A nanobody against a Paenibacillus thiamine phosphate synthase/TenI domain protein

The surface this nanobody covers is made mostly of loops, with a short stretch of helix at one side. It offers arginines and lysines, several serines, histidines and a few nonpolar side chains, and belongs to a thiamine phosphate synthase/TenI domain-containing protein from Paenibacillus. Structures and binding effects are all computational predictions, with no experimental measurement behind them.

Target sequence: MKPEFELELHVISPSSSPSDWIPIFSTLWPYTTAVHIRDKISNVKEIEQFINTLILHHIPVSKIGLNRQEDLVYEYEPAILQIGMKELYQIESLKSSMTRRGITKTRIGVSVHSLQEAKQAEHLGADFLLYGHIYPSSSKPGAAPRGVVSLQRVCMEVHIPVIAIGGIKPTDIDELVNAGASGIAVISGVMNAADPLGAVQEYHQALCRYGPIK

Starting nanobody: QVQLVESGGGLVQAGGSLRLACIASGRTDIIDTMAWFRQAPGKEREFVAAIDVQYGFPYYGESVKGRFTISRDNAKNTVYLQMNRLKPEDTAVYFCAAFDDDADNITRPSEVQFWGQGTQVTVSS

Predicted starting complex, target first:
């Protein structure tokens, strides 16, 4: 069985301080499709400084993903602009603006949590989906399960890459690829590991059984 | 459709400790981040601490870093704020807050989707 898309491996920064995650990204980025800056407390100037520090560590912008910082997309041309459902109706204008500025290589990813959201995001022009959480760590009563069955359903109904996220271990990858996932995104499984480089290599090796990583 | 209920406030001497709790109920599946804000008399609401529900990553405001610890009990939909080495300037009403995953910056009160009623913390010198 061969996947429709080249498989993708994404590593997302934890919410800890940049002094912790930037050095880790500098060692592991060659094994990834992208490393993502996901920071919910820093201002745009601080995020710009994070990008510049990654570049000083020789991480190409073609390996960097940004969360919701569309103005920085025009300055850096990163691999990915990741958005949520509240920005969904802006995709067409974002793509028009990027085209006018000569930016053609930045993909727009949309974070979705249901089949309905996934279909809507595809219809409105998402380049790929981030779908989760597959294995929730949540013990909250009333949290909706995501599971591999719901992932399979999404992958059957959309024709853009679906990247699975949430509690994924390297041993889960065969199950997710068989469900139709085009890749995975990991935070704690890599960034909180005792050996983050070794951890990312395990995910990378598991994905490489299906062909080269995108 | 999310309700947040705080508890654990009270009067304590400077240098002392308190532990606040916030219990979430209702549509808790839409909560991405839970947080604490505080409001001293005559001042704006100030970010104190937050925790990512899925991964448990904490965030701290600069004035409380090293003294306060945020934690969660996922089984109870509860977030705790352990406040140590309390100072008179920590006196405020403490509010539990919840964000969905569309928030741009969790330190902004204007991006809070759900607020609790608040609990008074008073630190005497």
């Amino acid at each position: 069985m061969k996947p429709e898309f080249e498989l993708e491996l994404h590593v997302i920064s934890p919410s800890s301080s940049p002094s912790d995650w930037i050095p880790i990204f500098s060692t592991l980025w060659p094994y990834t499709t992208a490393v993502h800056i996901r920071d919910k407390i820093s201002n745009v100037k601080e995020i710009e400084q994070f990008i510049n520090t990654l570049i000083l560590h020789h991480i190409p912008v073609s390996k960097i993903g940004l969360n919701r910082q569309e103005d920085l997309v025009y300055e850096y041309e990163p691999a990915i602009l990741q958005i949520g459902m509240k920005e969904l109706y802006q995709i067409e204008s974002l793509k028009s603006s990027m085209t006018r500025r000569g930016i053609t290589k930045t993909r727009i990813g949309v974070s979705v949590h249901s089949l309905q959201e996934a279909k809507q995001a595809e219809h409105l022009g998402a380049d790929f989906l981030l779908y989760g959480h597959i294995y929730p760590s949540s013990s909250k009563p009333g949290a909706a399960p995501r599971g591999v069955v719901s992932l399979q359903r999404v992958c059957m109904e959309v024709h853009i890459p679906v990247i699975a996220i949430g509690g994924i271990k390297p041993t889960d990858i065969d199950e997710l690829v068989n469900a139709g996932a085009s890749g995975i995104a990991v935070i704690s499984g890599v960034m909180n590991a005792a050996d983050p480089l070794g951890a990312v290599q395990e995910y990378h090796q598991a994905l490489c059984r299906y062909g080269p990583i995108k | 459709q999310v309700q947040l209920v705080e508890s654990g406030g009270g009067l304590v001497q400077a240098g002392g400790s308190l532990r606040l709790a916030c219990i979430a109920s209702g549509r808790t599946d839409i909560i991405d981040t839970m947080a604490w804000f505080r409001q001293a008399p005559g001042k704006e609401r100030e970010f104190v601490a937050a925790i990512d529900v899925q991964y448990g990553f904490p965030y701290y405001g600069e004035s409380v870093k090293g003294r306060f610890t945020i934690s969660r009990d996922n089984a109870k939909n509860t977030v705790y704020l352990q406040m140590n080495r309390l100072k008179p300037e920590d006196t405020a009403v403490y509010f539990c807050a919840a964000f969905d995953d569309d928030a741009d910056n969790i330190t902004r009160p204007s991006e809070v989707q759900f607020w609790g009623q608040g609990t008074q913390v008073t630190v005497s010198s």

Residues are numbered sequentially along each chain, without an antibody numbering scheme. At the start, D32 in the binder's CDR1 and D52 in CDR2 pair with the target's R38, and D32 also with its K40. The CDR2 aromatics lie against the target's P14, S15, H133 and I187, while CDR3 runs past its K40, I41, R68 and K86. Each trial makes several substitutions in the running best, so any reason given for an outcome is an inference.

Trial 1 combines P58H in CDR2 with N105M and T107V in CDR3, and predicted binding is greatly reduced. The binder's N105 and T107 had rested on the target's I41, while P58 had no stable contact. The variant cannot be placed reliably, so the contacts offer no explanation. The starting design remains the running best.

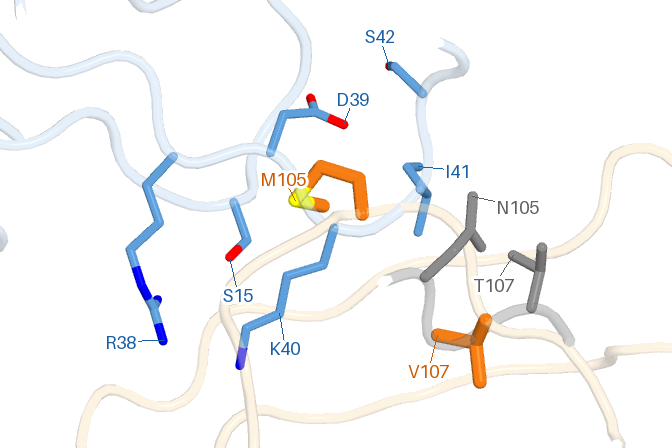
N105M and T107V, laid onto the earlier pose near the target's K40, I41 and S42, with old side chains gray, new ones orange and target residues blue. In every panel, a dashed line is a polar contact in that particular model; only those that persist from model to model count as bonds in the text.

Trial 2 makes D32E, Y55E and D104I, and the result is expected to be a much stronger binder. Position 32 trades its salt bridges for a hydrogen bond to the target's H133. E55 keeps the tyrosine's contact with the target's I187 and adds hydrogen bonds to the side chain and backbone of its S188, which suits a carboxylate. I104 gives up a salt bridge to the target's K86 and lies against its R68, but also removes a negative charge from beside its E87. Better hydrogen bonding and less repulsion may both contribute. All three substitutions are carried forward.

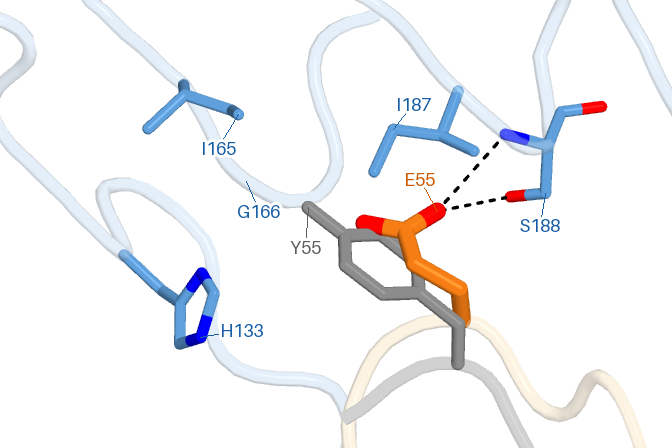
Y55E, with the target's H133, I187 and S188.

Trial 3 brings D102Y, I104T and T107L into CDR3. Predicted binding is reduced. The binder's D102 had formed a salt bridge with the target's R68 and a hydrogen bond to its M85 backbone; the tyrosine lies instead against the target's R38, L130 and I165 in a shifted pose. T104 only grazes the target, and L107 keeps the contact with the target's I41. The new packing seems a poor exchange for the charge pair.

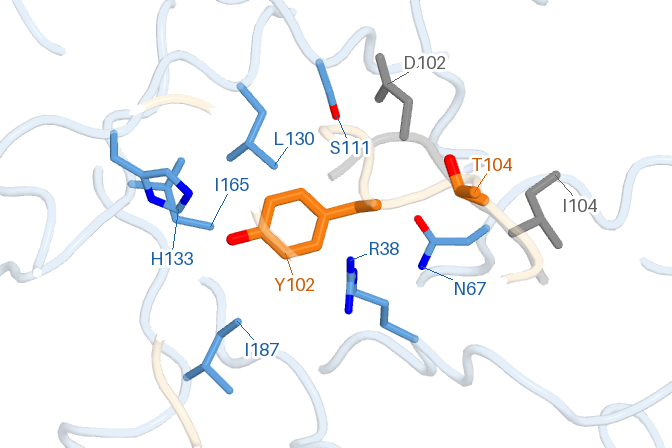
D102Y and I104T, with the old binder laid onto the new pose, near the target's R38, L130 and I165.

With E32L, F57I and Y59E, trial 4 is expected to give a much weaker binder. Leucine cannot keep the hydrogen bond to the target's H133. Where the binder's F57 spanned the target's P14, S188 and N192, isoleucine reaches only P14. E59 does gain hydrogen bonds to the target's S15 and S16, but the pose moves, and those bonds apparently do not cover the losses.

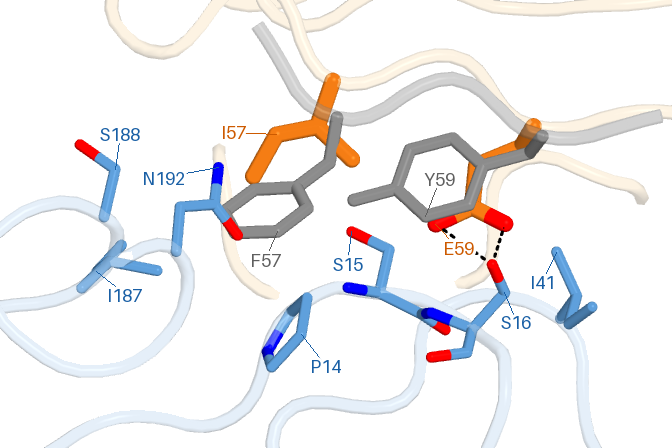
Y59E and F57I, with the target's P14, S15, S16, S188 and N192.

Trial 5 tries Q54A, A103V and I104D, and predicted binding falls sharply. The binder's Q54 had lain against the target's H133 and P136 and bonded to the backbone of its Y135 and S137. Alanine, short and nonpolar, does none of this. V103 loses a backbone hydrogen bond to the target's K40, and D104 makes only glancing contacts, so each substitution gives something up.

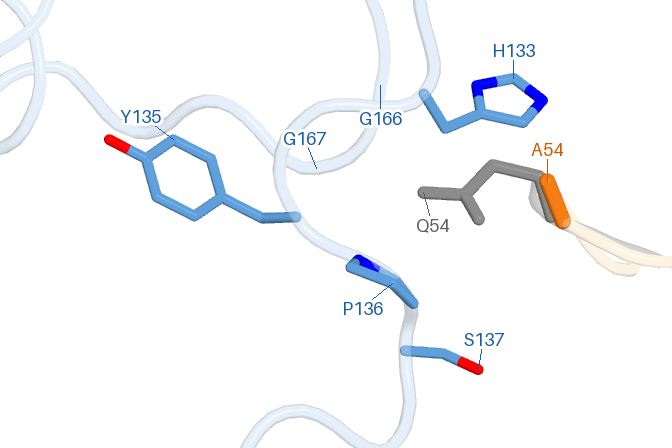
Q54A, with the target's H133, Y135, P136 and S137.

Trial 6 installs isoleucine through D52I, F57I and T107I. A much weaker binder is expected. The substitutions remove the carboxylate paired with the target's R38 and the ring over its P14, and enlarge a side chain touching its I41. No dependable pose emerges to show which matters.

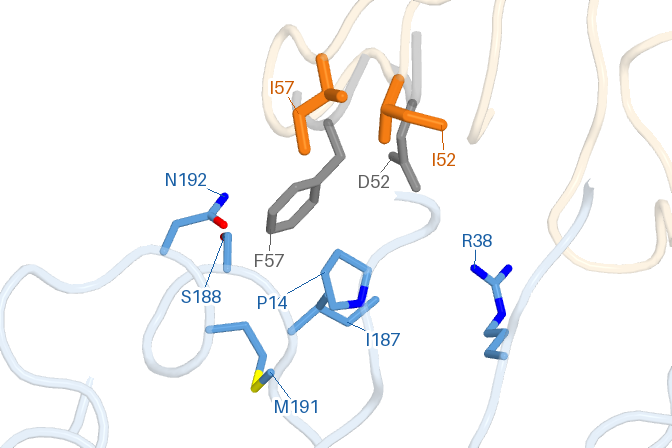
F57I and D52I, near the target's P14, R38, S188 and N192.

In trial 7, Q54G, E55D and I104D greatly reduce predicted binding. Glycine leaves the target's loop around S137 without a partner at position 54. D55 keeps the charge but is one carbon shorter, and in the shifted pose it loses the target's I187 and S188 and just brushes its S15. D104 still lies against the target's R68, which points to CDR2 as a likely source of the loss.

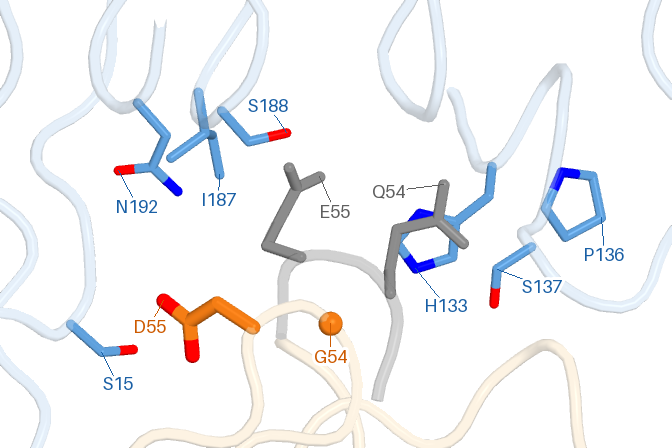
Q54G and E55D, with the target's S15, S137, I187 and S188.

Trial 8 makes Y59N, I104A and N105L, and predicted binding is essentially unchanged. N59 keeps the tyrosine's contact with the target's I41 but lets go of its S15 and S16. A104 largely withdraws from the target's R68, while L105 touches its K40 as well as I41. Either these changes offset one another or neither large side chain is essential. The trial 2 design stays the running best.

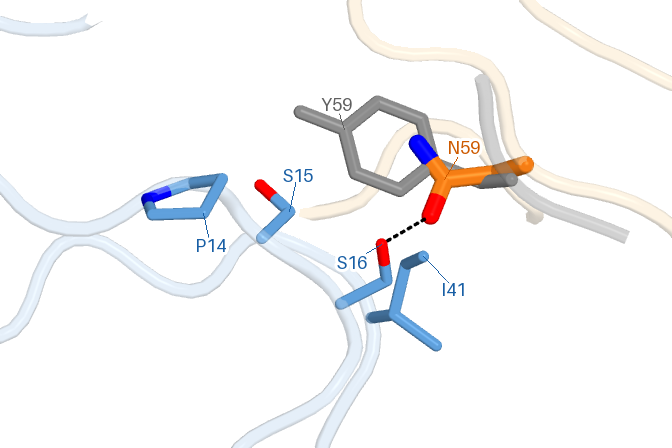
Y59N, with the target's S15, S16 and I41.

Trial 9 combines F57D, Y59L and N105R, for what is expected to be a weaker binder. D57 replaces the ring's broad contact with a hydrogen bond to the target's N192, and L59 touches only its I41. R105 gains a bond to the target's S42 backbone, but the binder's D101 loses its hold on the target's K40. The missing ring is a plausible cause, as is a new positive charge near basic target residues.

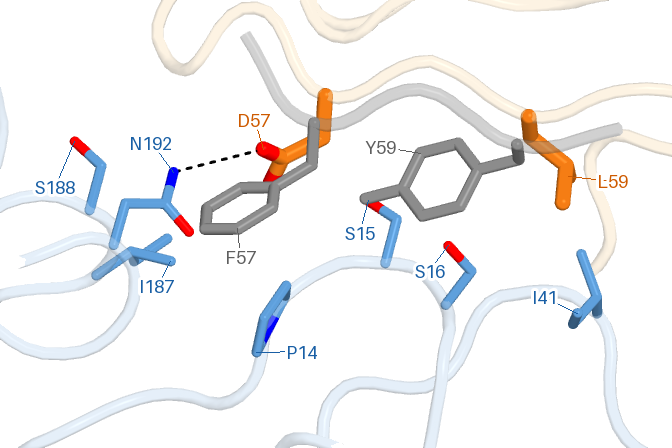
F57D and Y59L, with the target's P14, I41, S188 and N192.

Trial 10 reverses two earlier substitutions, with E55Y and I104D, and adds D102Y. Predicted binding is much reduced. Y55 touches the target's I187 but makes no hydrogen bonds to its S188. Y102 abandons the target's R68 and M85, this time finding almost no packing in return, and D104 is only loosely engaged. Losing two well-placed carboxylates together probably accounts for much of the drop.

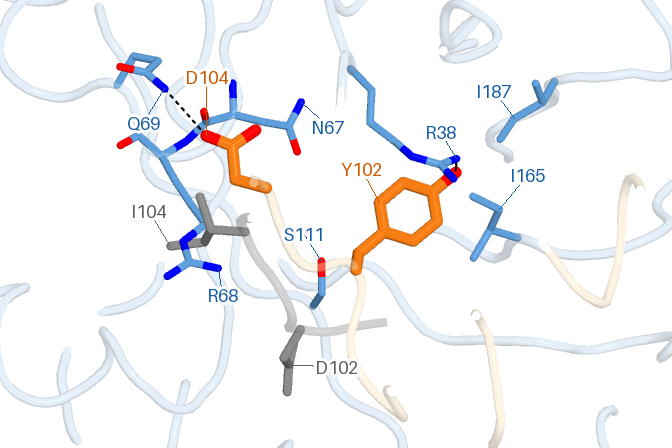
D102Y and I104D, with the old binder laid onto the new pose, near the target's R38, N67 and R68.

Trial 11 alters CDR2 with E55K, F57M and Y59L, and the variant is expected to bind far more weakly. It has no trustworthy pose. Lysine cannot accept hydrogen bonds as the glutamate did from the target's S188, and methionine lacks the flat face that covered its P14, though neither explanation can be checked against new contacts.

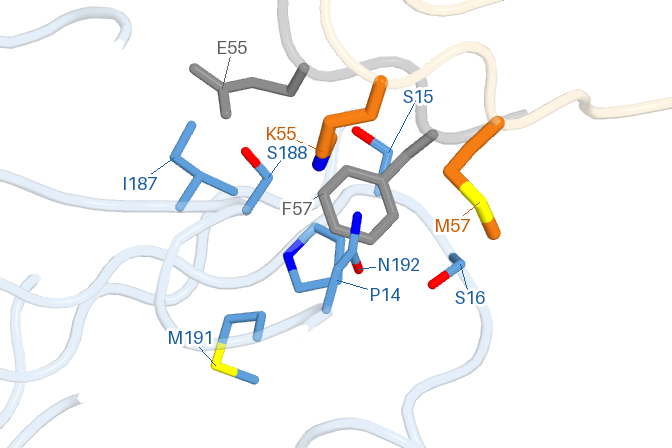
E55K and F57M, near the target's P14, I187, S188 and N192.

For V53T, F57T and Y59L in trial 12, predicted binding is again greatly reduced. Position 53 loses its backbone hydrogen bond to the target's S137, T57 makes no lasting contact, and L59 retains only the target's I41. Since trial 8 tolerated a similar loss at 59, the changes at 57 and 53 are the likelier causes.

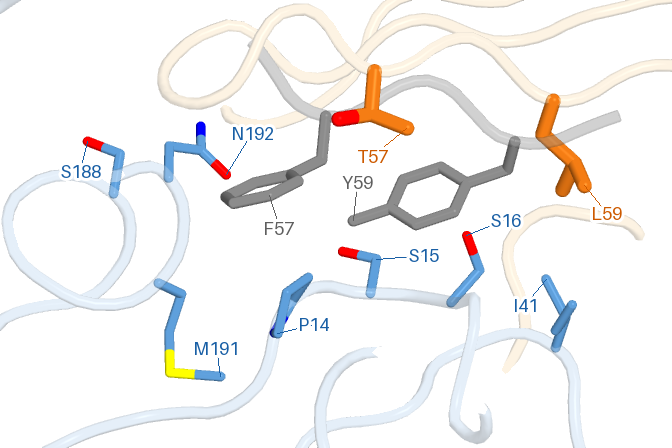
F57T and Y59L, with the target's P14, S15, I41 and N192.

Trial 13 introduces Q54Y, A103E and N105E. This is expected to be a much weaker binder. E103 looks well placed, forming a salt bridge with the target's R38 and hydrogen bonds to its N67 and S111. However, the pose shifts, Y54 keeps the target's H133 without the glutamine's backbone bonds, and E105 comes away from its I41. One richly connected residue seems unable to make up for contacts lost elsewhere.

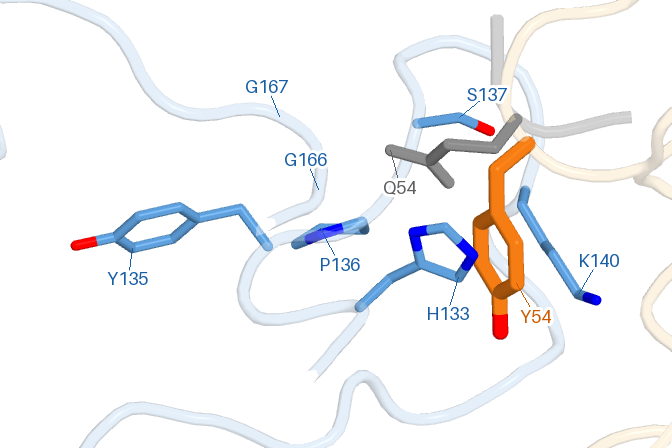
Q54Y, with the target's H133, Y135, P136 and S137.

Trial 14 makes V53N, Q54N and P58S, and predicted binding is reduced. N53 preserves the backbone bond to the target's S137, and position 58 remains peripheral. N54 bonds to the target's H133 and S137 but no longer reaches its Y135 or P136, and the binder's D52 loses the target's R38. These modest changes do not clearly explain the result.

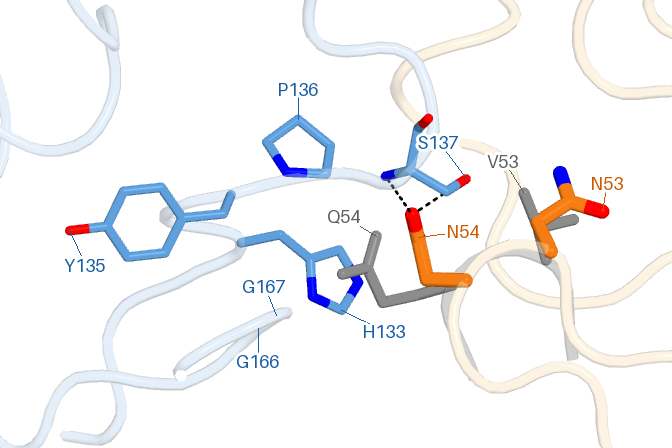
Q54N and V53N, with the target's H133, Y135, P136 and S137.

Y59G, A103L and N105P, in trial 15, leave predicted binding about the same. G59 and P105 make only faint contacts, and the binder's D101 loses its salt bridge to the target's K40. Meanwhile L103, in place of the alanine's backbone bond to that lysine, nestles against the target's N67, R68, Q82 and I83, which may compensate. The running best is still that of trial 2.

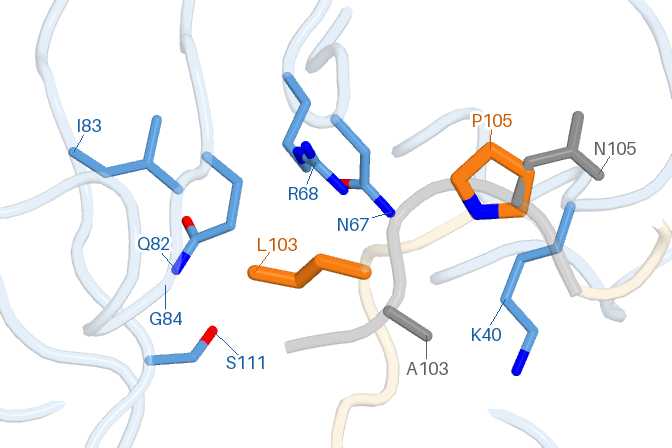
A103L and N105P, with the old binder laid onto the new pose, near the target's K40, R68, Q82 and I83.

Trial 16 makes D52N, Q54D and Y59H, and predicted binding is improved. N52 gives up the salt bridge to the target's R38, D54 keeps a hydrogen bond to its S137, and H59 bonds to its S15 backbone while still touching its I41. The pose shifts: the binder's E55 moves from the target's I187 and S188 to its P14 and S15, and E32 now pairs with its R38 and K40. With that arginine still matched, D52 may be dispensable. The gain belongs to the set, and all three substitutions enter the running best.

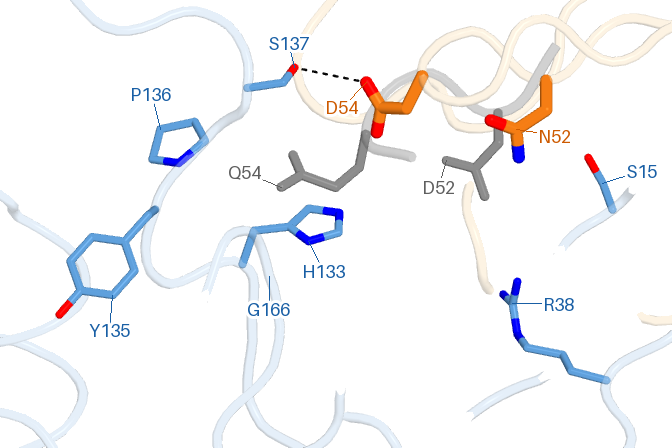
Q54D and D52N, with the target's S15, R38 and S137.

Trial 17 applies D54E, E55K and D101N to this design, and a far weaker binder is expected. The original residues had bonded to the target's S137, S15 and H113, respectively. The variant has no reliable pose, but removing two negative charges and adding a positive one plausibly suits this basic site poorly.

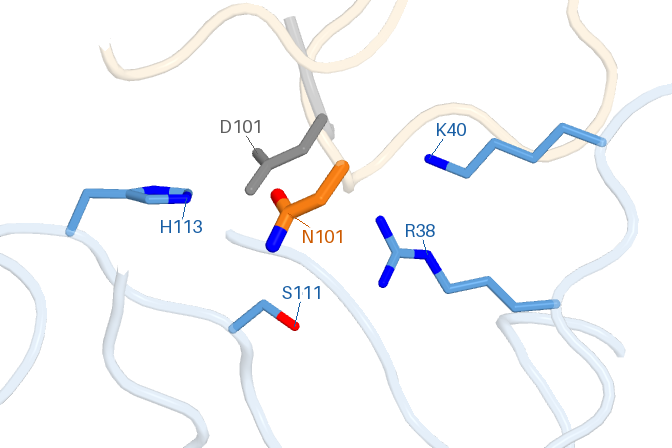
D101N, near the target's R38, K40 and H113.

The best design overall is that of trial 16, carrying D32E, D52N, Q54D, Y55E, Y59H and D104I. Its interface is modelled with confidence, and its predicted binding is greatly improved over the start.

Final nanobody: QVQLVESGGGLVQAGGSLRLACIASGRTDIIETMAWFRQAPGKEREFVAAINVDEGFPHYGESVKGRFTISRDNAKNTVYLQMNRLKPEDTAVYFCAAFDDDAINITRPSEVQFWGQGTQVTVSS

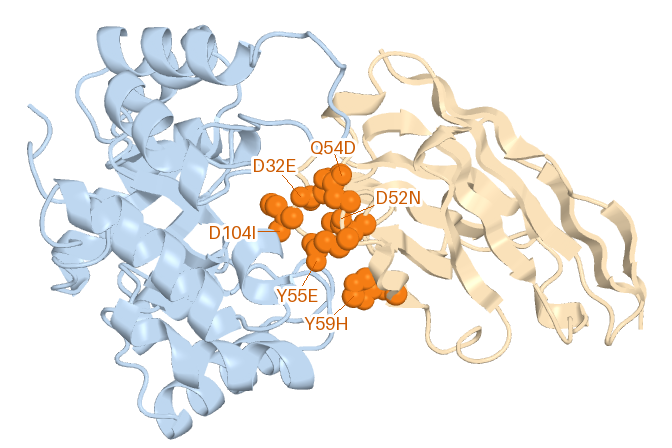
The whole final complex, with the target pale blue, the binder pale orange and side chains that differ from the start as orange spheres.

Against this target, the predictions favor carboxylates with specific partners: the binder's E32 against the target's R38 and K40, D102 against its R68, D101 at its H113, and D54 and E55 at its S137 and S15. The binder's E111 adds a salt bridge to the target's K86. The CDR3 backbone also carries the interface, with positions 101 to 103 and 106 bonding among the target's R38, K40 and R68, and the I106 side chain resting on its K40 and I41.

The predictions also favor phenylalanine at binder position 57, finally lying over the target's S15 and S16, and a small nonpolar residue or isoleucine at 104. Positions 59 and 105 appear more tolerant. Every variant that replaced F57 or E55, put tyrosine at 102, returned aspartate to 104, or placed alanine, glycine or tyrosine at 54 has reduced predicted binding. Those are the choices to avoid, bearing in mind that none was tried alone.